# Side-chain chemistry at the interface between a minibinder and shikimate kinase

A binder for this site on shikimate kinase from Eubacteriales faces a surface of mixed chemistry. Hydrophobic side chains on helices and loops lie among acidic and basic residues, close to a glycine-rich loop that offers little but backbone. Covering the nonpolar patches means displacing water from the polar groups beside them, which then need new partners. The variants compared here approach this problem with a helical minibinder of 81 residues. All structures and binding changes are computed by a structure prediction model, and none is measured.

Target sequence: MDNIVLCGFMGSGKTVVGKELAKILGVKFVDTDELIEKEQGVAIKAIFAIHGEDYFRDLEYEVCKKIPEMKGVVVSTGGGAMTFERNVEAVKQGSKIVFLDASFDVICERIGDNTTRPLFQDREKAKKLYDERKEKYLSAADFVINGDMGARKTAMQIADIFR

Starting binder sequence: GLSEKLLKLAKKLVKNENYIKEFAEEFLKKNPKDEKTIREAARVALILVFENGNEDAWDFLDALAEKYGEEIVFEAFWDYL

Modelled complex:
Amino acid sequence: MDNIVLCGFMGSGKTVVGKELAKILGVKFVDTDELIEKEQGVAIKAIFAIHGEDYFRDLEYEVCKKIPEMKGVVVSTGGGAMTFERNVEAVKQGSKIVFLDASFDVICERIGDNTTRPLFQDREKAKKLYDERKEKYLSAADFVINGDMGARKTAMQIADIFR
Amino acid sequence: GLSEKLLKLAKKLVKNENYIKEFAEEFLKKNPKDEKTIREAARVALILVFENGNEDAWDFLDALAEKYGEEIVFEAFWDYL
Repeated sequence: MDNIVLCGFMGSGKTVVGKELAKILGVKFVDTDELIEKEQGVAIKAIFAIHGEDYFRDLEYEVCKKIPEMKGVVVSTGGGAMTFERNVEAVKQGSKIVFLDASFDVICERIGDNTTRPLFQDREKAKKLYDERKEKYLSAADFVINGDMGARKTAMQIADIFR
Repeated sequence: GLSEKLLKLAKKLVKNENYIKEFAEEFLKKNPKDEKTIREAARVALILVFENGNEDAWDFLDALAEKYGEEIVFEAFWDYL
């Protein structure tokens, strides 16, 4: 079977859904952020703080290039990973990309009660950036699944596609 | 990007998130002007917010948005997601 590559915003449930899906299908689960941390021997926050975003994105790309070799696993990708065309192209051979389409309001709620912070007072601008990012996920995905549901129900719907 | 003092603080911050207050104060005092540096600082703060619920990191994000504009911070936020 093809690899199943889950993508979506942070808070969309990629990891929880991915673990449930892997259990249902009886296959291994892989988290790309965990692979980066394991290979580098440091936390992702250390990579960002010391080396910056471009360096992290290059490491992320190297992990994405390894996904086709894994054959028949469920993969949870880090936030933003499938918004980069090179990453999408790297996983495409031997994989199906599933976008967990969680609504703007649900993402904000799952990230926490941070919507009361002054930073989020311009909801129109935040929504515009969300919509722009969502277009990239939609462009990359082979399947779009409602991300506003509970993790088990979401995993069951994905499993029905792949049997 | 980061000045030598800020980079030393960033290295301390990675090991102990309580350094976020000192990092934030020094960052705002130095007042960097380039968008890449501001965005990278916002991303470090975002990581501390989402991994640890760090309120001082939230305060720094608010201060960055107030000083440099919300757009840079929102871009760092959605690029992180």

Mutations always refer to the binder, and each trial is built on, and compared with, the best design so far.

## Helix 1 and the C-terminal end

In the first trial, p.Val14Phe in helix 1 is predicted to weaken binding. Binder Val14 rests against target Ala46, on a helix of the kinase. The variant cannot be placed on the target with confidence, so its contacts are unknown. A phenyl ring may be too large for a spot where two helices approach closely, although this is only an inference. Valine stays.

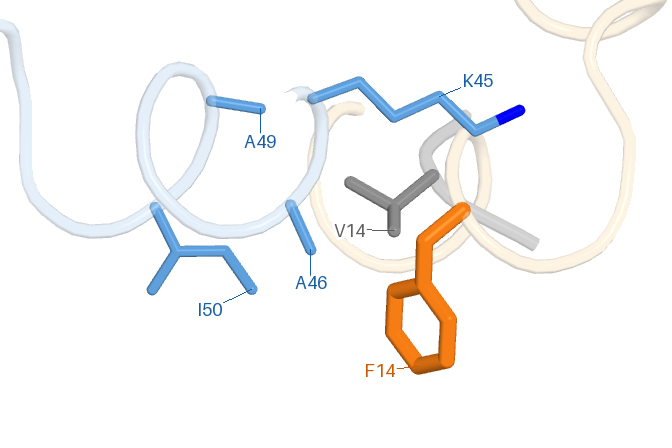
The p.Val14Phe variant is laid onto the earlier design's pose, with the old side chain in gray, the new one in orange and target Lys45, Ala46, Ala49 and Ile50 in blue. In every panel, a dashed line is a polar contact in that particular model; the discussion ignores those that don't recur across predictions.

At the C terminus, p.Leu81Ser is predicted to strengthen binding. The leucine lies against target Phe9, Met10 and Ile111, whereas the serine hydrogen-bonds to target Asp33 and sits against Gly78 in the glycine-rich loop. Helix 3 also adjusts, with binder Arg39 replacing Arg43 as the salt-bridge partner of target Glu53. A small polar residue appears to suit this corner well enough to outweigh the lost hydrophobic contacts. The mutation is carried forward.

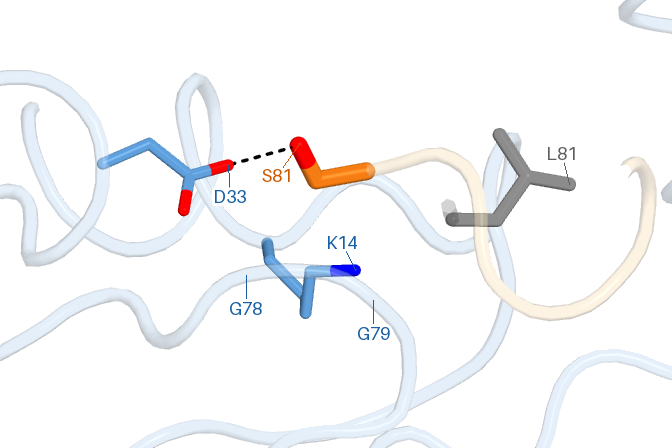
The site of p.Leu81Ser is shown with the old binder laid onto the new pose, beside target Lys14, Asp33, Gly78 and Gly79.

With p.Asp79Ser, at the end of helix 5, the design is less likely to bind, by the model. Binder Asp79 forms a salt bridge with target Arg133, and the serine instead makes a backbone hydrogen bond to target Arg57. Binder Arg43 regains its pairing with target Glu53, but this does not make up the difference. Near these arginines of the kinase, a carboxylate is probably worth more than a neutral hydroxyl, and aspartate is retained.

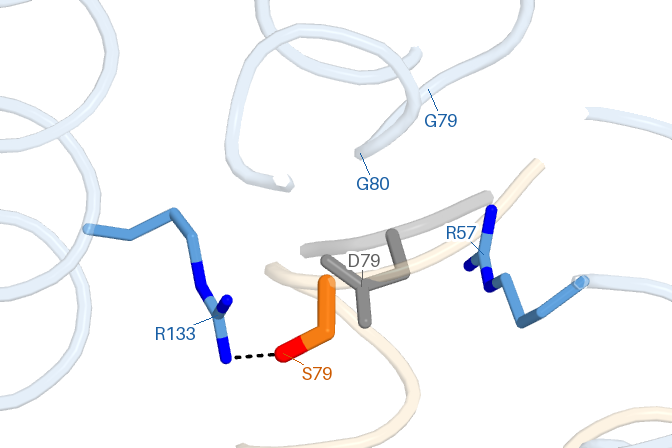
Target Arg57, Gly79, Gly80 and Arg133 are drawn around p.Asp79Ser.

## The surface facing helices 4 and 5

The mutation p.Val73Ile, in helix 5, leaves predicted binding about the same. Both side chains touch target Leu119, a hydrophobic loop residue. Isoleucine preserves the branched, nonpolar character of valine, and its additional carbon finds no new partner. The best design so far keeps valine.

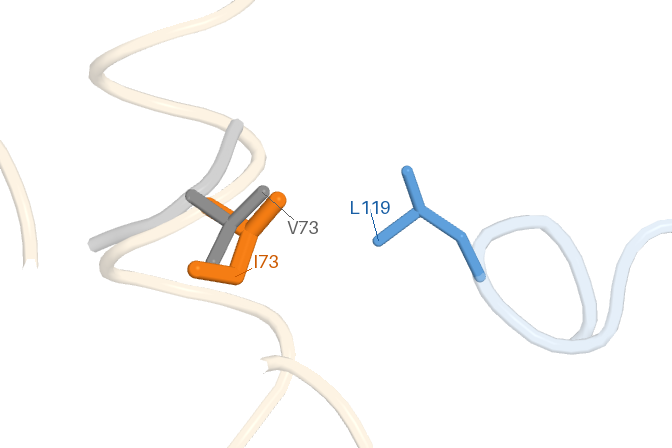
The p.Val73Ile mutation is shown next to target Leu119.

In helix 4, p.Ala65Val is predicted neither to stabilize nor to destabilize the complex. The alanine only grazes target Leu119, and the valine has no consistent contact with the kinase. Elsewhere, binder Leu46 gains contact with target Leu119 as binder Val73 loses it, one of several exchanges that may roughly cancel. The mutation is not kept.

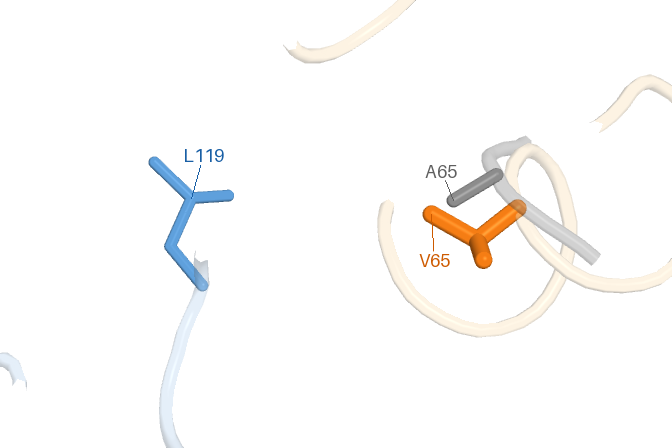
Target Leu119 is drawn with the site of p.Ala65Val.

The pair p.Glu70Trp + p.Tyr80Asn, in helix 5 and the tail beyond it, is about as likely to bind as the best design so far, by the model. Binder Glu70 lies near the like charge of target Asp122. Tryptophan removes that repulsion and lies along target Lys125 and Leu129, while binder Trp78 loses its packing against target Ala126. At binder position 80, either residue touches target Met10. The mutations could each be neutral or could offset one another, and neither is carried forward.

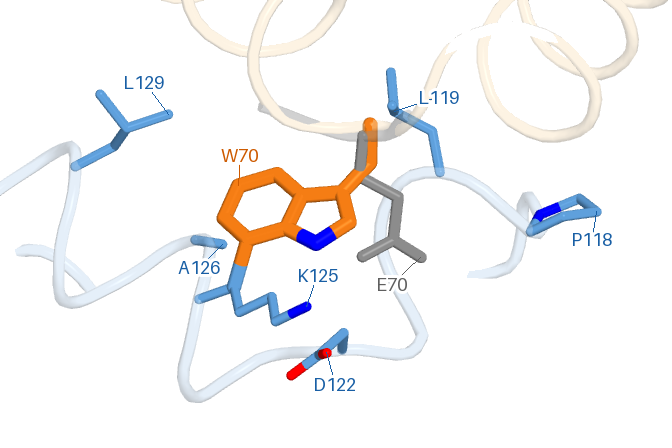
The p.Glu70Trp mutation is shown among target Pro118, Leu119, Asp122, Lys125, Ala126 and Leu129.

Combining p.Asn52Trp + p.Trp58Ser, in helices 3 and 4, is predicted to destabilize the complex severely. Binder Asn52 makes only marginal contact with target Lys45, but Trp58 lies against the target loop that includes Arg117 and Phe120. No reliable binding arrangement emerges for the variant. Serine cannot cover a loop as a broad indole ring does, and a new tryptophan at position 52 may be hard to accommodate. The trial cannot separate these explanations, and both original residues stay.

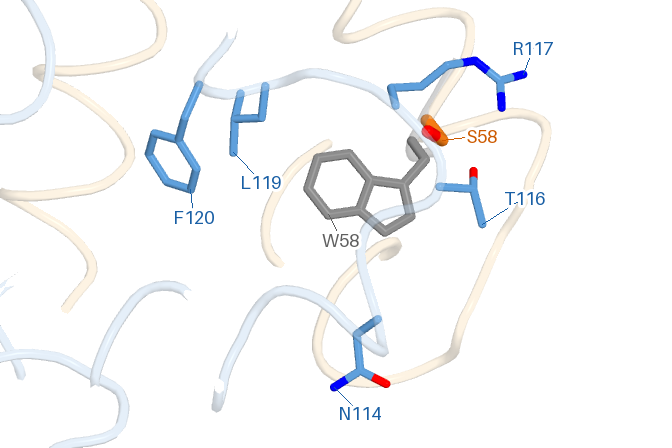
The site of p.Trp58Ser is shown with target Asn114, Thr116, Arg117, Leu119 and Phe120.

In helix 5, p.Phe74Leu + p.Trp78Phe makes the design more likely to bind, by the model. Both residues become smaller while remaining hydrophobic. Binder Leu74 keeps the contacts with target Phe120, Lys125, Ala126 and Leu129 but gives up Leu119. Binder Phe78 stays against target Phe9, Ala126, Leu129 and Tyr130 and adds Phe120, while losing Phe104, Ile107 and the indole's hydrogen bond to the Ala126 backbone.

Meanwhile, binder Leu46, Phe50 and Trp58 all come into contact with target Leu119. The smaller side chains may let the helices settle differently around this loop, though neither mutation can be credited alone. Both are carried forward.

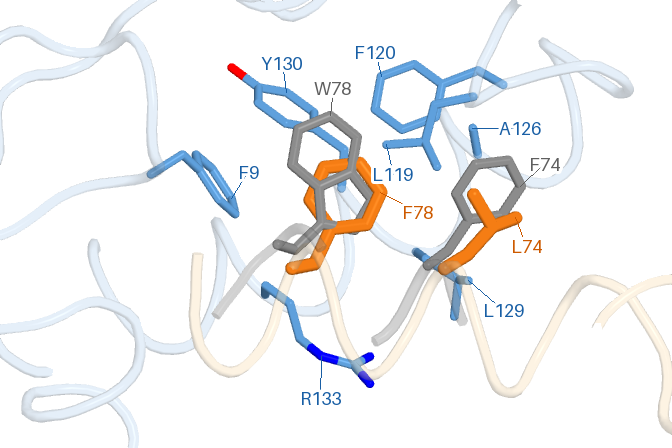
The pair p.Phe74Leu + p.Trp78Phe is drawn with target Phe9, Leu119, Phe120, Ala126, Leu129, Tyr130 and Arg133.

## Helix 3 and the stretch from target Phe48 to Asp54

A large weakening of binding is predicted for p.Val44Lys, in helix 3. Binder Val44 fits against target Phe48 and Ala49, and lysine retains only the alanine contact. Farther away, binder Leu46 and Phe77 both lose target Leu119. The likely difficulty is that a long, charged side chain enters a nonpolar patch without a salt bridge to compensate for its loss of water. Valine is retained.

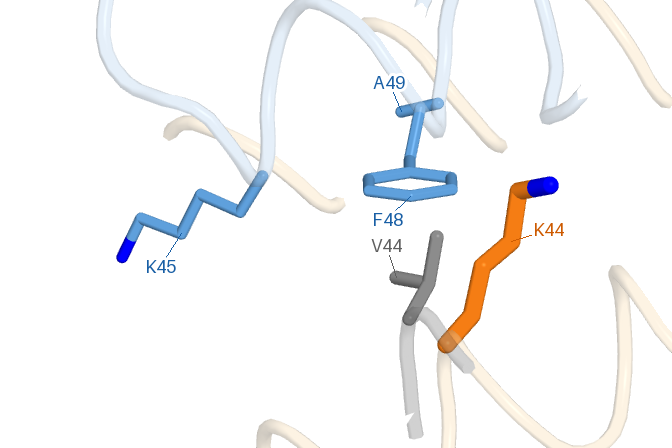
Target Lys45, Phe48 and Ala49 are shown beside p.Val44Lys.

The variant p.Lys36Glu + p.Ser81His, altered in helix 3 and at the C terminus, is far less likely to bind, by the model. Binder Lys36 forms a salt bridge with target Asp54, and glutamate places a negative charge beside that same carboxylate. Binder Ser81 touches target Met10 in the best design so far. Histidine instead reaches target Asp33, Phe56, Gly78 and Gly79, hydrogen-bonding to Asp33 and the Gly79 backbone. Charge repulsion is a plausible cause, but the histidine may also crowd the glycine-rich loop despite its added contacts. Neither mutation is kept.

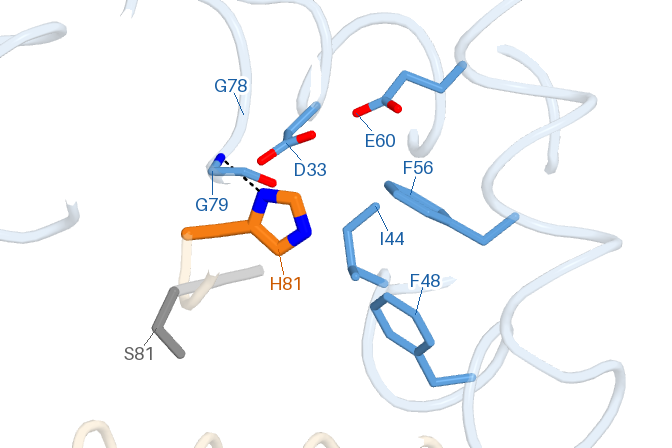
The p.Ser81His mutation is shown among target Asp33, Ile44, Phe48, Phe56, Glu60, Gly78 and Gly79.

In helix 3, p.Glu40Ser is predicted to stabilize the complex greatly. Binder Glu40 lies against target Gly52 and Glu53 and hydrogen-bonds to the Glu53 backbone. Serine keeps a bond to that backbone with a short, neutral side chain. Elsewhere, binder Asp79 gains a salt bridge with target Arg57 and binder Ser81 returns to target Gly78, although binder Glu51 loses its pairing with target Lys45. Removing negative charge and bulk from beside the acidic Glu53 and Asp54 of the kinase is a reasonable explanation. This variant becomes the best design so far.

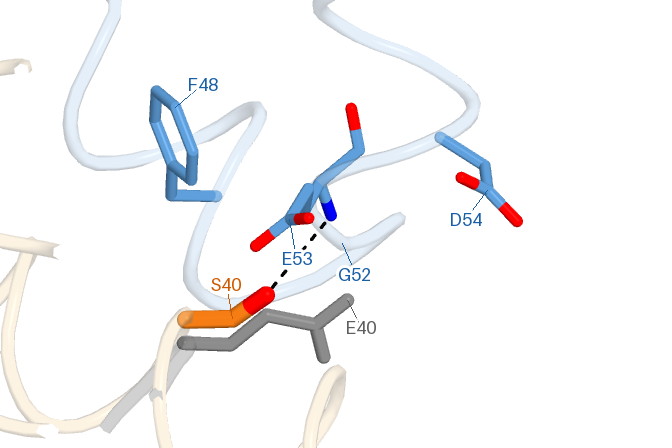
The site of p.Glu40Ser is drawn with target Phe48, Gly52, Glu53 and Asp54.

At the adjacent position, p.Arg39Asn is predicted to weaken binding. Binder Arg39 forms a salt bridge with target Glu53, which the shorter, uncharged asparagine scarcely reaches. The carboxylate of binder Asp79 also now lies close to that glutamate. Arginine may therefore both attract the target and buffer an acidic neighborhood, and it remains in the design.

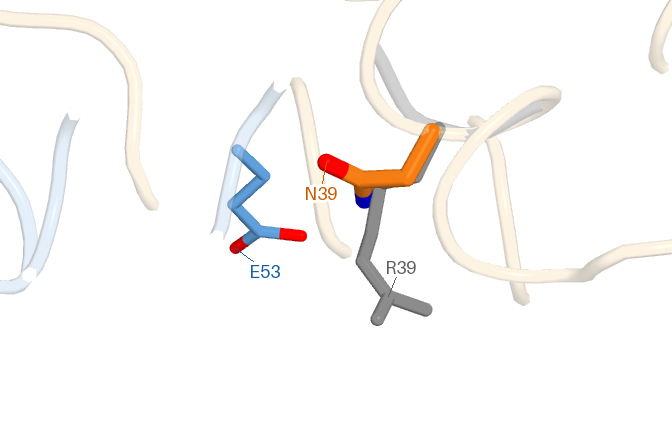
The p.Arg39Asn mutation is shown opposite target Glu53.

For p.Arg39Lys + p.Val44Asn, both in helix 3, the prediction is a strongly destabilized complex. Lysine preserves the charge at binder position 39, yet it loses the salt bridge with target Glu53 and lies near the positive target Arg133. Asparagine at binder position 44 keeps target Ala49 but loses Phe48, just as lysine did there. These contacts suggest that charge placement matters at 39 and nonpolar packing at 44, though their shares in the outcome are unknown. The pair is set aside.

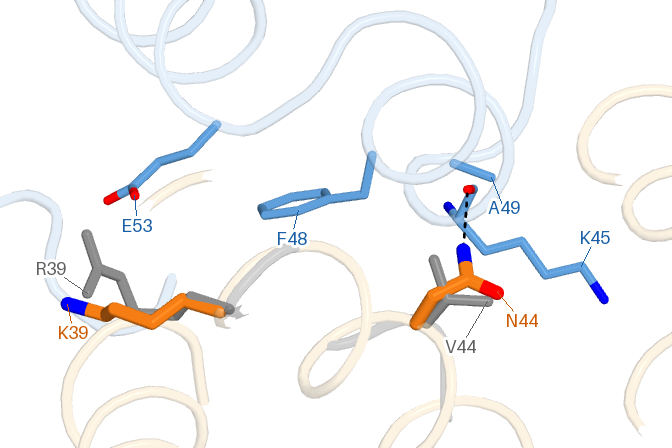
Target Lys45, Phe48, Ala49 and Glu53 are drawn around p.Arg39Lys + p.Val44Asn.

## The patch formed by target Met10, Ile111 and Leu119

With p.Phe50Tyr + p.Val73Trp, in helices 3 and 5, the design is less likely to bind, by the model. Tyrosine keeps the phenylalanine's contacts with target Met10 and Ile111 and adds Thr115. Tryptophan, like the valine it replaces, only brushes target Leu119. Binder Trp58, however, loses target Pro118 and Leu119. Either the added hydroxyl or the larger ring might disturb packing along this loop, but the contacts do not show which. Neither mutation is carried forward.

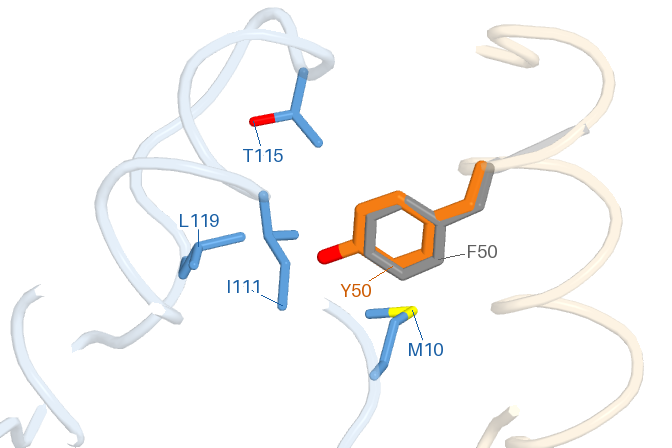
The p.Phe50Tyr mutation is shown with target Met10, Ile111, Thr115 and Leu119.

Predicted binding is essentially unchanged by p.Phe77Ser, in helix 5. The phenyl ring rests on target Ile111 and Leu119, whereas serine has only glancing contact with target Met10 and Leu119. Binder Trp58 gains a hydrogen bond to target Thr116, and binder Glu70 leaves target Asp122 for Phe120 and the Gln121 backbone. These adjustments may compensate for the missing ring, although the contacts do not fully explain the tolerance. Phenylalanine stays.

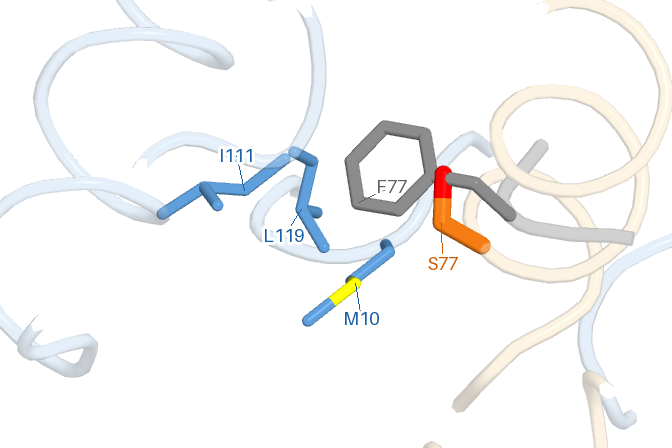
Target Met10, Ile111 and Leu119 are shown around p.Phe77Ser.

## The interface as a whole

The best design overall carries p.Glu40Ser + p.Phe74Leu + p.Trp78Phe + p.Leu81Ser. By the model, it is far more likely to bind than the starting design, and its interface is predicted with confidence.

Final binder sequence: GLSEKLLKLAKKLVKNENYIKEFAEEFLKKNPKDEKTIRSAARVALILVFENGNEDAWDFLDALAEKYGEEIVLEAFFDYS

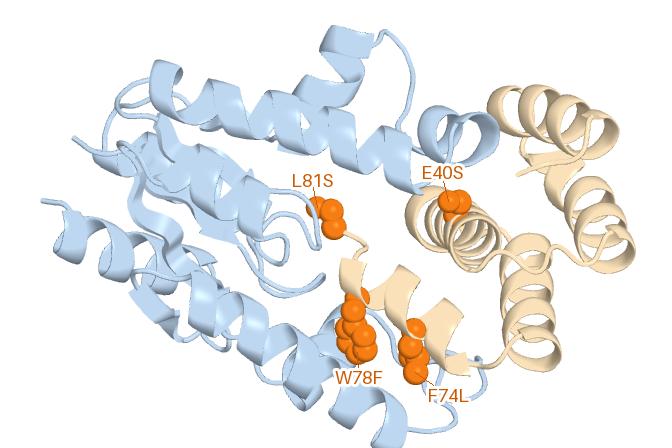
The whole final complex is shown with the target in pale blue, the binder in pale orange and the side chains that differ from the start as orange spheres.

The predictions favor a binder whose charges complement the target locally. Binder Lys36 and Arg39 meet target Asp54 and Glu53, with a small, neutral serine beside them at position 40. Binder Asp79 pairs with target Arg57 and Arg133, and a small polar residue at position 81 suits the glycine-rich loop. Binder Glu55, Asp59 and Asp62 surround target Arg117, although no trial tests them.

For the nonpolar patches, the predictions favor fit over size. This means valine at binder position 44 against target Phe48 and Ala49, and leucine at 74 together with phenylalanine at 78 around target Leu129. Binder Phe50 covers target Met10 and Ile111, and binder Trp58 covers target Arg117 to Leu119. Both appear worth keeping, on the evidence of paired mutations only. Position 77 tolerates serine, and modest enlargement at 65 or 73 brings no predicted gain.

The changes to avoid, by the same predictions, are a bulky ring at binder position 14, charged or polar side chains at 44, loss of the salt bridges at 39 and 79, and acidic residues facing target Glu53 and Asp54.